The target is membrane-bound lytic murein transglycosylase D from Cytobacillus.

Target sequence: MQTRKERIQNDKRKKMKASGMTAASTVFAAVIASAGFSASAKEAYALTGFYKVKQGDTLYKISREHDMTVNELKAVNRLKSDTIHPGQTLEVRTERHTEEPFNNETAIYTVVPGDTLWGIAKRYRMNINDLKTLNKLKSDMVLINQKMIIKGDISKTKAIITGAADNFTVEFKNGNDYFTLKVPYGTAQSYQKMSGKEILVVYKDDALINVQ

Starting binder sequence: MPKIKFDEEFVDYIIEEYKEYAKNTDKEEKILLINIELDEEELEKFKKVFKKKGFELIRYKKQVVFVKKIKN

Predicted structure:
Amino acid sequence: MQTRKERIQNDKRKKMKASGMTAASTVFAAVIASAGFSASAKEAYALTGFYKVKQGDTLYKISREHDMTVNELKAVNRLKSDTIHPGQTLEVRTERHTEEPFNNETAIYTVVPGDTLWGIAKRYRMNINDLKTLNKLKSDMVLINQKMIIKGDISKTKAIITGAADNFTVEFKNGNDYFTLKVPYGTAQSYQKMSGKEILVVYKDDALINVQ
Amino acid sequence: MPKIKFDEEFVDYIIEEYKEYAKNTDKEEKILLINIELDEEELEKFKKVFKKKGFELIRYKKQVVFVKKIKN
Repeated sequence: MQTRKERIQNDKRKKMKASGMTAASTVFAAVIASAGFSASAKEAYALTGFYKVKQGDTLYKISREHDMTVNELKAVNRLKSDTIHPGQTLEVRTERHTEEPFNNETAIYTVVPGDTLWGIAKRYRMNINDLKTLNKLKSDMVLINQKMIIKGDISKTKAIITGAADNFTVEFKNGNDYFTLKVPYGTAQSYQKMSGKEILVVYKDDALINVQ
Repeated sequence: MPKIKFDEEFVDYIIEEYKEYAKNTDKEEKILLINIELDEEELEKFKKVFKKKGFELIRYKKQVVFVKKIKN
């Protein structure tokens, strides 16, 4: 029977792998840079994503930029010809998947002591200007207890709180499966006091937004 | 209600947040605003720890302080 410590360590390693921070993901990013591809912040950690066709694009150009053959690109998108149009969305192989385009769900995050706007944007993987626009913020100031709209691929699941893993992490149980979520600094112990309680966990990627 | 404890782990966390902020901001003056309410005793304790690590902590509003790097 695994101890709580062993479960937490295994989950942290699994989260790192799922985030694309494995050794294989690092090597792939390095190979792209070594091959002299544009050094723009390409999304190095996703295998599949979406590309919006721009004026002047061809299937050939798009396929080479995404390490695909034209036939693969056509097959994935069920294209019967080589004709594409600006504004058309194609499913492509990419090192970073832009998961936000298909999901416009929102959830409410309540600001806690120690938060910064930058930290919130980073935690929930949002562009800081988009976060400010969505929340009608005119500055980088946020206040304790302020309600913040988080947008993206929001997940909701019932789980039992098993306790704090560290100052930044809470462990949950869903059936026989354990998982961890990042929490704002200093809040993990509040969840430790709720150990054993079944709640609705609302999160984005590996970060807790709220519990219900 | 969770309460921020005075410790070096929190200071190190904020310094790492500052470094990421500074790398990604277009602003010439790099000042990170932190939502936290500190009494004067806590503020002085945090100021000393931040200063030791090369950062200045300054009260901006009752619930807001800011961190900036000390210029050489």

Every structure and effect described here comes from a computer prediction, not a measurement.

## Variant 1: I34Y

In the binder's first strand, I34 rests against target G114 and T116. What does a tyrosine do in its place?

Prediction: The variant ranks about level with the starting design, which remains the baseline. Y34 touches T116 but not G114, and several contacts along the binder's first helix shift or disappear. The site seems to tolerate a ring without gaining from it.

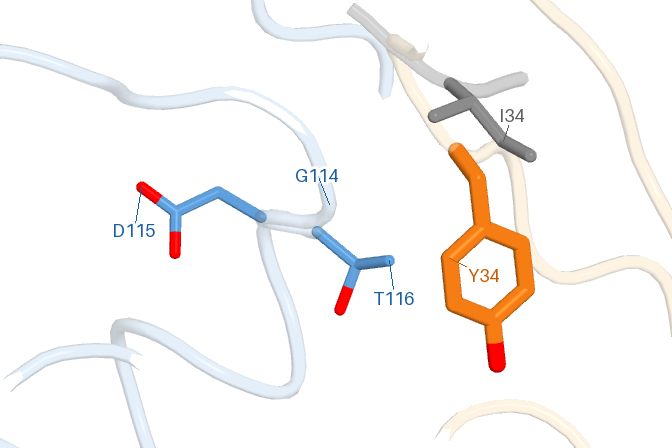
I34Y, with the old side chain in gray, the new one in orange, and target G114, D115 and T116 in blue. Throughout, dashed lines are the polar contacts of just the one model drawn; the text goes by what most predictions agree on, which may be fewer bonds.

## Variant 2: E17T

E17, in the binder's first helix, forms a salt bridge with target K122. How does a short, uncharged threonine compare?

Prediction: It ranks higher, and E17T joins the baseline. T17 lies against target W118, while binder Y13 loses contact with target Y185. Threonine's methyl group may suit the tryptophan ring well enough to outweigh the lost charge pair.

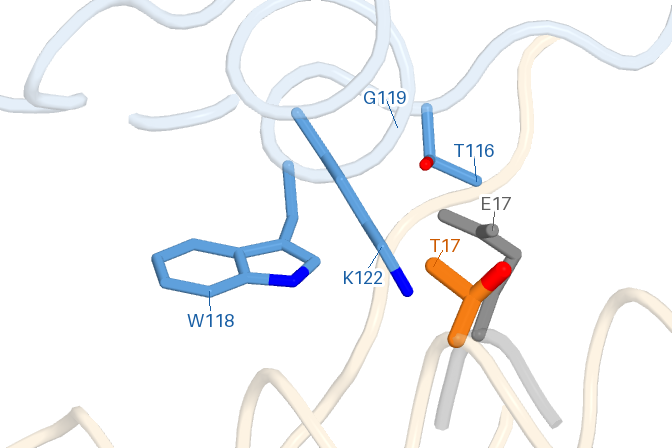
E17T beside target T116, W118, G119 and K122.

## Variant 3: I14V

Binder I14, also in the first helix, only grazes target G114 and T116. Does trimming it to valine matter?

Prediction: The variant ranks lower, so I14 stays. V14 has no lasting contact with the target, although binder I4 now reaches target Y185 and binder Q63 hydrogen bonds to the backbone of target I144. Isoleucine's extra carbon may fill a small gap or help position the helix.

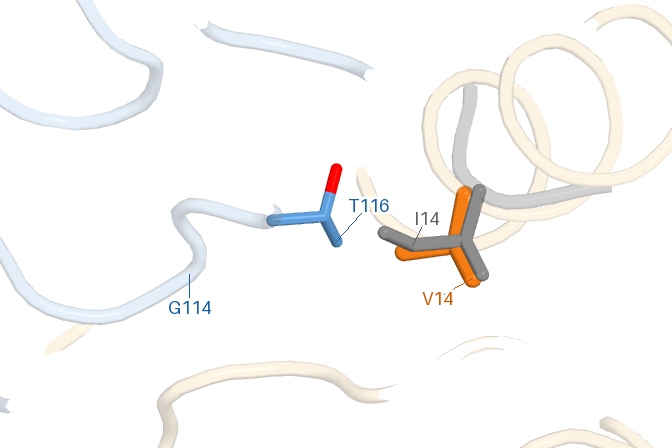
I14V near target G114 and T116.

## Variant 4: E9L+K27Y+N35V

In the binder, first-helix E9 hydrogen bonds to target N167 and touches F168 and Y185, while loop residue K27 forms a salt bridge with target D140. First-strand N35 pairs its backbone with target G114 and D115 and touches V142. What if all three become more hydrophobic?

Prediction: The combination ranks far lower and is dropped. The binder cannot be placed reliably, so its new contacts are unknown. Lost polar interactions are a plausible cause, but this variant cannot single out one mutation.

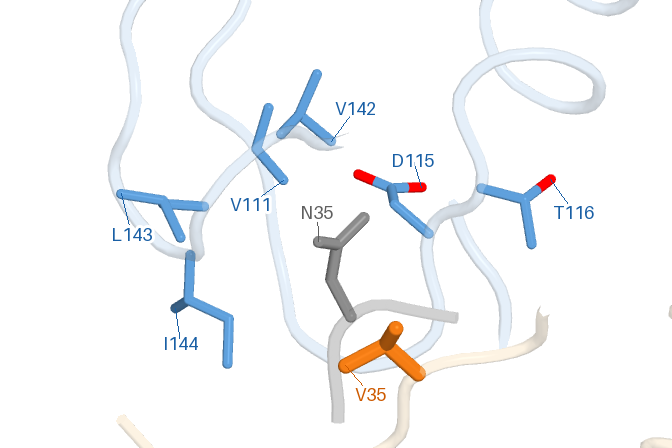
N35V overlaid on the baseline pose, near target D115, V142, L143 and I144.

## Variant 5: I34N

Can a polar asparagine stand in for binder I34, where the first strand meets target G114 and T116?

Prediction: I34N ranks far lower, with no dependable placement on the target, and I34 is retained. Since tyrosine is tolerated here, the position probably needs a sizeable nonpolar surface or a residue that favors strands. Asparagine offers neither.

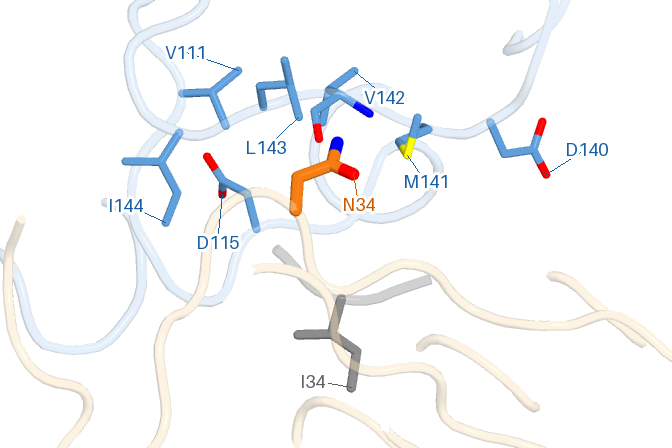
I34N superimposed on the baseline pose, with target D115, M141, V142 and L143.

## Variant 6: K27Y

The binder's loop residue K27 pairs with the negative charge of target D140. What happens when K27Y is the only mutation?

Prediction: The ranking is far lower, and the baseline keeps K27. No trustworthy complex emerges, possibly because neutral tyrosine cannot replace the salt bridge. This mutation could account for the fall in variant 4, leaving the effects of E9L and N35V unresolved.

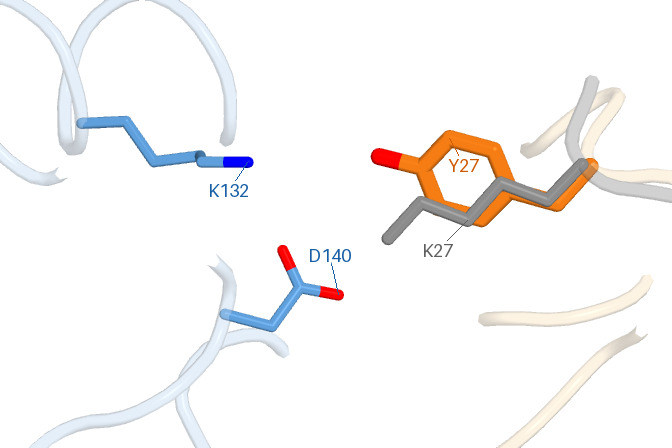
K27Y laid over the baseline pose, with target K132 and D140.

## Variant 7: N35A

In the binder's first strand, N35 pairs backbone to backbone with target G114 and D115. Its side chain also hydrogen bonds to the D115 backbone and touches V142. What comes of shortening it to alanine?

Prediction: N35A ranks far higher and is carried forward. A35 keeps the backbone pairing and nestles against target V142 and L143, while binder Y13 regains target Y185. A methyl group likely fits this hydrophobic spot better than an amide, which is costly to strip of water.

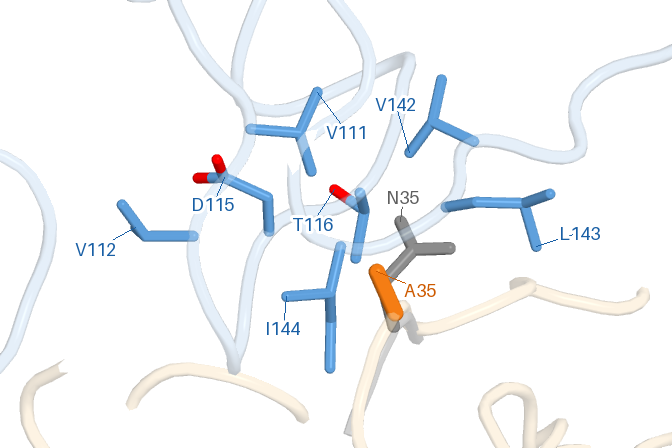
N35A among target V111, D115, V142, L143 and I144.

## Variant 8: P2S+N24K+K61T

Binder P2, in the opening loop, brushes target T187 and S190. First-helix N24 touches target W118, and second-strand K61 touches target M141. How do serine, lysine and threonine fare in these places?

Prediction: The ranking is essentially unchanged, and none of the three is kept. S2 skims S190, K24 still meets W118, and T61 makes no consistent contact. The contact between K61 and M141 may be dispensable, though opposing effects could also cancel.

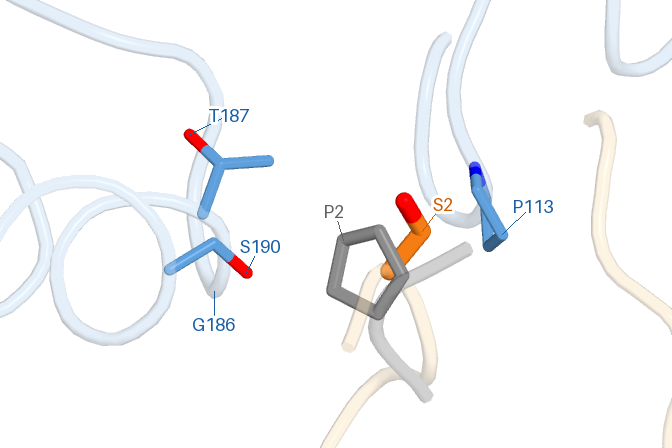
P2S near target P113, G186, T187 and S190.

## Variant 9: P2F+Y13M+E20D

The binder's loop residue P2 hardly reaches target T187 and S190. In the first helix, Y13 lies against target F168 and Y185, and E20 forms a salt bridge with target K122. What follows from changing them together?

Prediction: This variant ranks higher and becomes the baseline. F2 spreads over target V112, T187, S190 and Y191, and nearby binder I4 gains T187. M13 keeps both aromatic partners. D20 holds the salt bridge while adding packing and a hydrogen bond with target W118. Both the ring's wider coverage and the shorter acid's fit could help, but their shares cannot be separated.

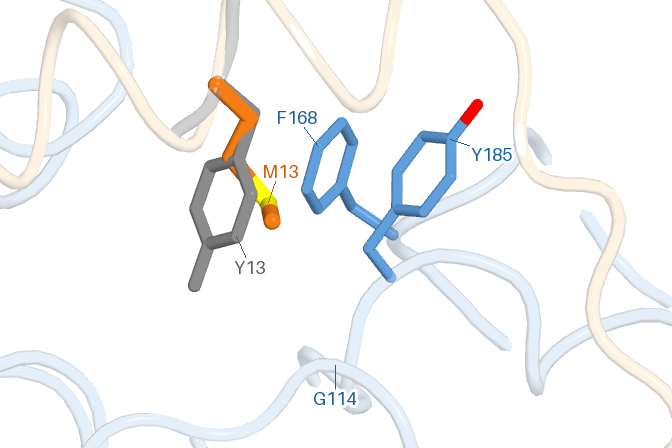
Y13M with target G114, F168 and Y185, the old binder overlaid on the new pose.

## Variant 10: E9K+D20E+L33Q

On the binder's first helix, E9 engages target N167 and Y185, and D20 engages target W118 and K122. First-strand L33 leans on target D140 and M141. What is the joint effect of a reversed charge, a longer acid and a polar glutamine?

Prediction: Together they rank far lower, leaving the baseline in place. K9 loses the hydrogen bond to N167, and E20 keeps K122 but loses W118. Q33 retains its neighbors, yet binder Y60 and K61 come away from M141. Any of these losses might contribute.

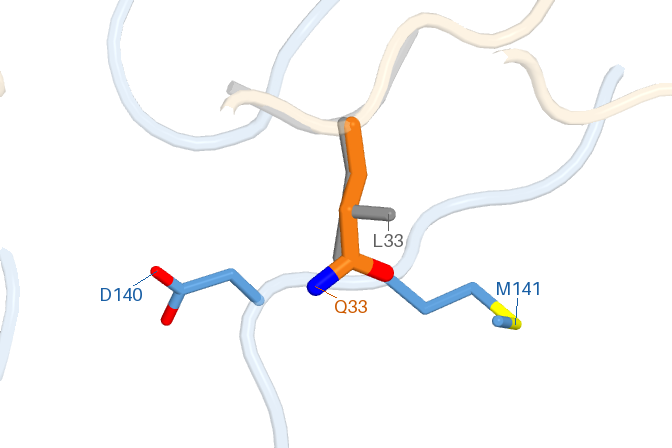
L33Q beside target D140 and M141.

## Variant 11: F2Y+F10V+K27Y

In the binder's loops, F2 covers target V112, T187, S190 and Y191, and K27 pairs with target D140. First-helix F10 sits against target G114 and Y185. What if both loop residues become tyrosine and F10 shrinks to valine?

Prediction: The result ranks far lower and is set aside, with no reliable bound arrangement. K27Y alone causes a large fall in variant 6, so little can be inferred about F2Y or F10V.

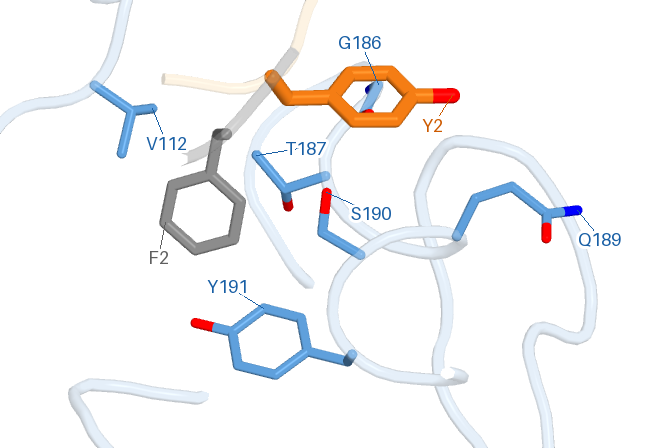
F2Y overlaid on the baseline pose, near target V112, T187, S190 and Y191.

## Variant 12: I4T

I4, in the binder's opening loop, contacts target P113, G186 and T187. How does a smaller, more polar threonine perform?

Prediction: It ranks about the same, and I4 remains in the baseline. T4 makes no persistent target contact, and binder K27 comes close to the like-charged target K132. The packing at position 4 appears to add little.

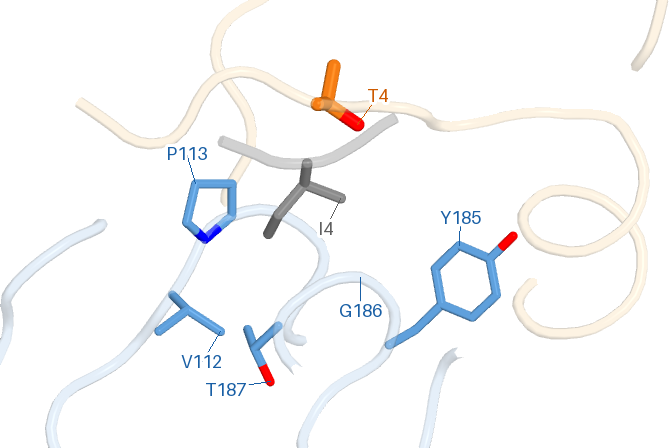
I4T with target P113, Y185, G186 and T187.

## Variant 13: D20E+A35N+K61N

Binder D20 meets target W118 and K122 from the first helix. First-strand A35 fits against target V142 and L143, and second-strand K61 touches target M141. What happens when the first two revert to their starting residues and K61 becomes asparagine?

Prediction: The trio ranks far lower and is not adopted. E20 only brushes its partners, N61 leaves M141, and binder F2 and I4 lose some packing. N35 keeps its backbone pairing and adds a hydrogen bond to the V142 backbone. Variant 7 makes A35N a likely contributor, though it is not isolated here.

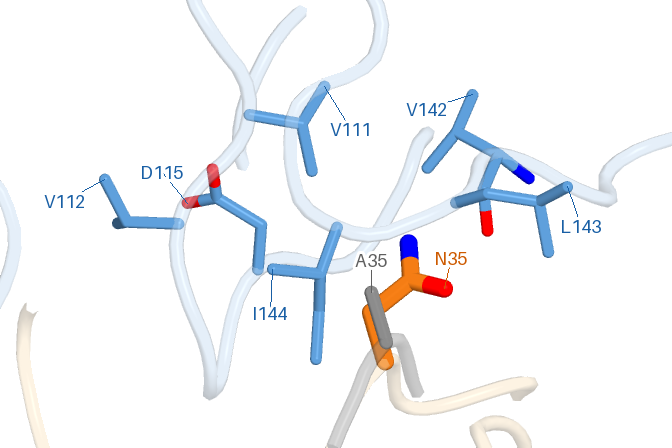
A35N among target D115, V142, L143 and I144.

## Variant 14: A35Q

Binder A35 touches target V142 and L143 while pairing its strand with target G114 and D115. What does the longer glutamine do here?

Prediction: A35Q ranks far lower, so alanine stays. Q35 preserves the pairing, touches target V111 and V142, and hydrogen bonds to the V142 backbone. It loses L143, however, and binder V64 loses target M141. As with asparagine, a hydrogen bond seems not to repay the cost of fitting a larger polar group into this spot.

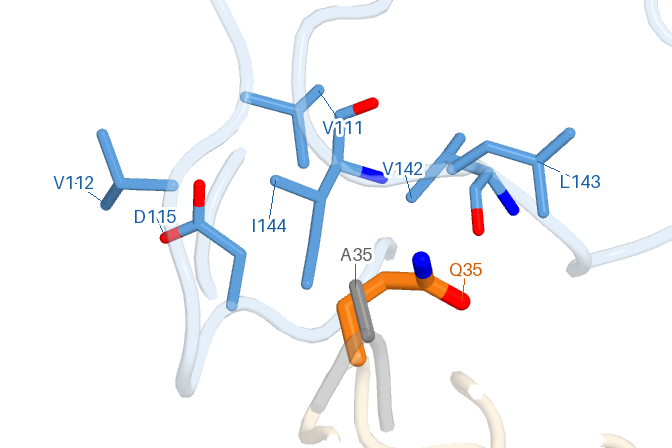
A35Q surrounded by target V111, D115, V142, L143 and I144.

## Variant 15: Q63I

Q63, in the loop between the binder's second and third strands, rests on target I144. How does a hydrophobic isoleucine compare?

Prediction: It ranks far lower, gives no credible placement, and is discarded. The contacts do not explain why, though a side chain that branches next to the backbone may suit this turn poorly.

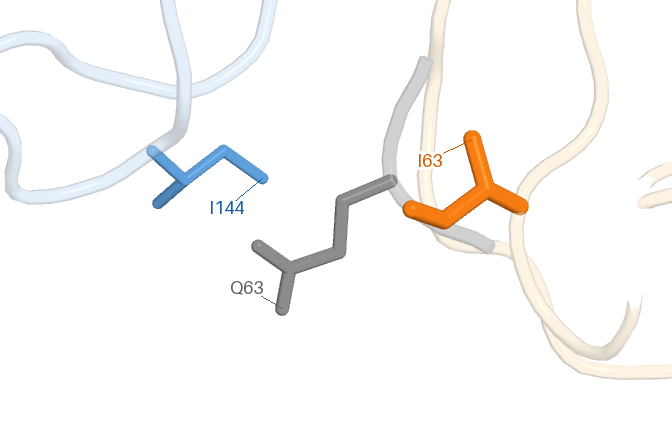
Q63I superimposed on the baseline pose, next to target I144.

## The final design

The best design is variant 9, which carries P2F+Y13M+E17T+E20D+N35A. It ranks far higher than the start, and its interface is predicted with confidence.

Final binder sequence: MFKIKFDEEFVDMIIETYKDYAKNTDKEEKILLIAIELDEEELEKFKKVFKKKGFELIRYKKQVVFVKKIKN

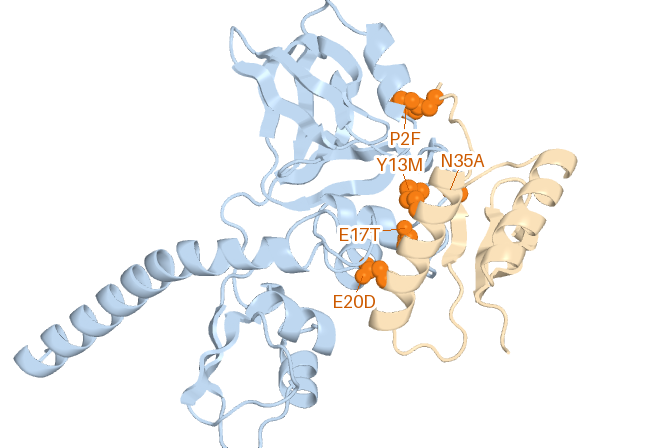
The whole final complex, with the target in pale blue, the binder in pale orange, and side chains that differ from the start as orange spheres.

## What does this target want from a binder?

The predictions favor a binder strand that pairs with the backbone of target G114 and D115, with a small alanine at position 35 against target V142 and L143. Position 34 prefers a bulky, largely nonpolar side chain. Single mutations also support lysine at 27 opposite target D140, threonine at 17, isoleucine at 14 and glutamine at 63.

With less certainty, because they change only in groups, the predictions favor phenylalanine at binder position 2 near target Y191, aspartate at 20 by target W118 and K122, and glutamate at 9 by target N167. In the modelled complex, hydrophobic binder residues F10 and M13 cover target Y185, and L33 covers target M141. Binder position 4 appears forgiving.

The predictions argue against asparagine at 34, either amide at 35, tyrosine at 27, valine at 14 and isoleucine at 63.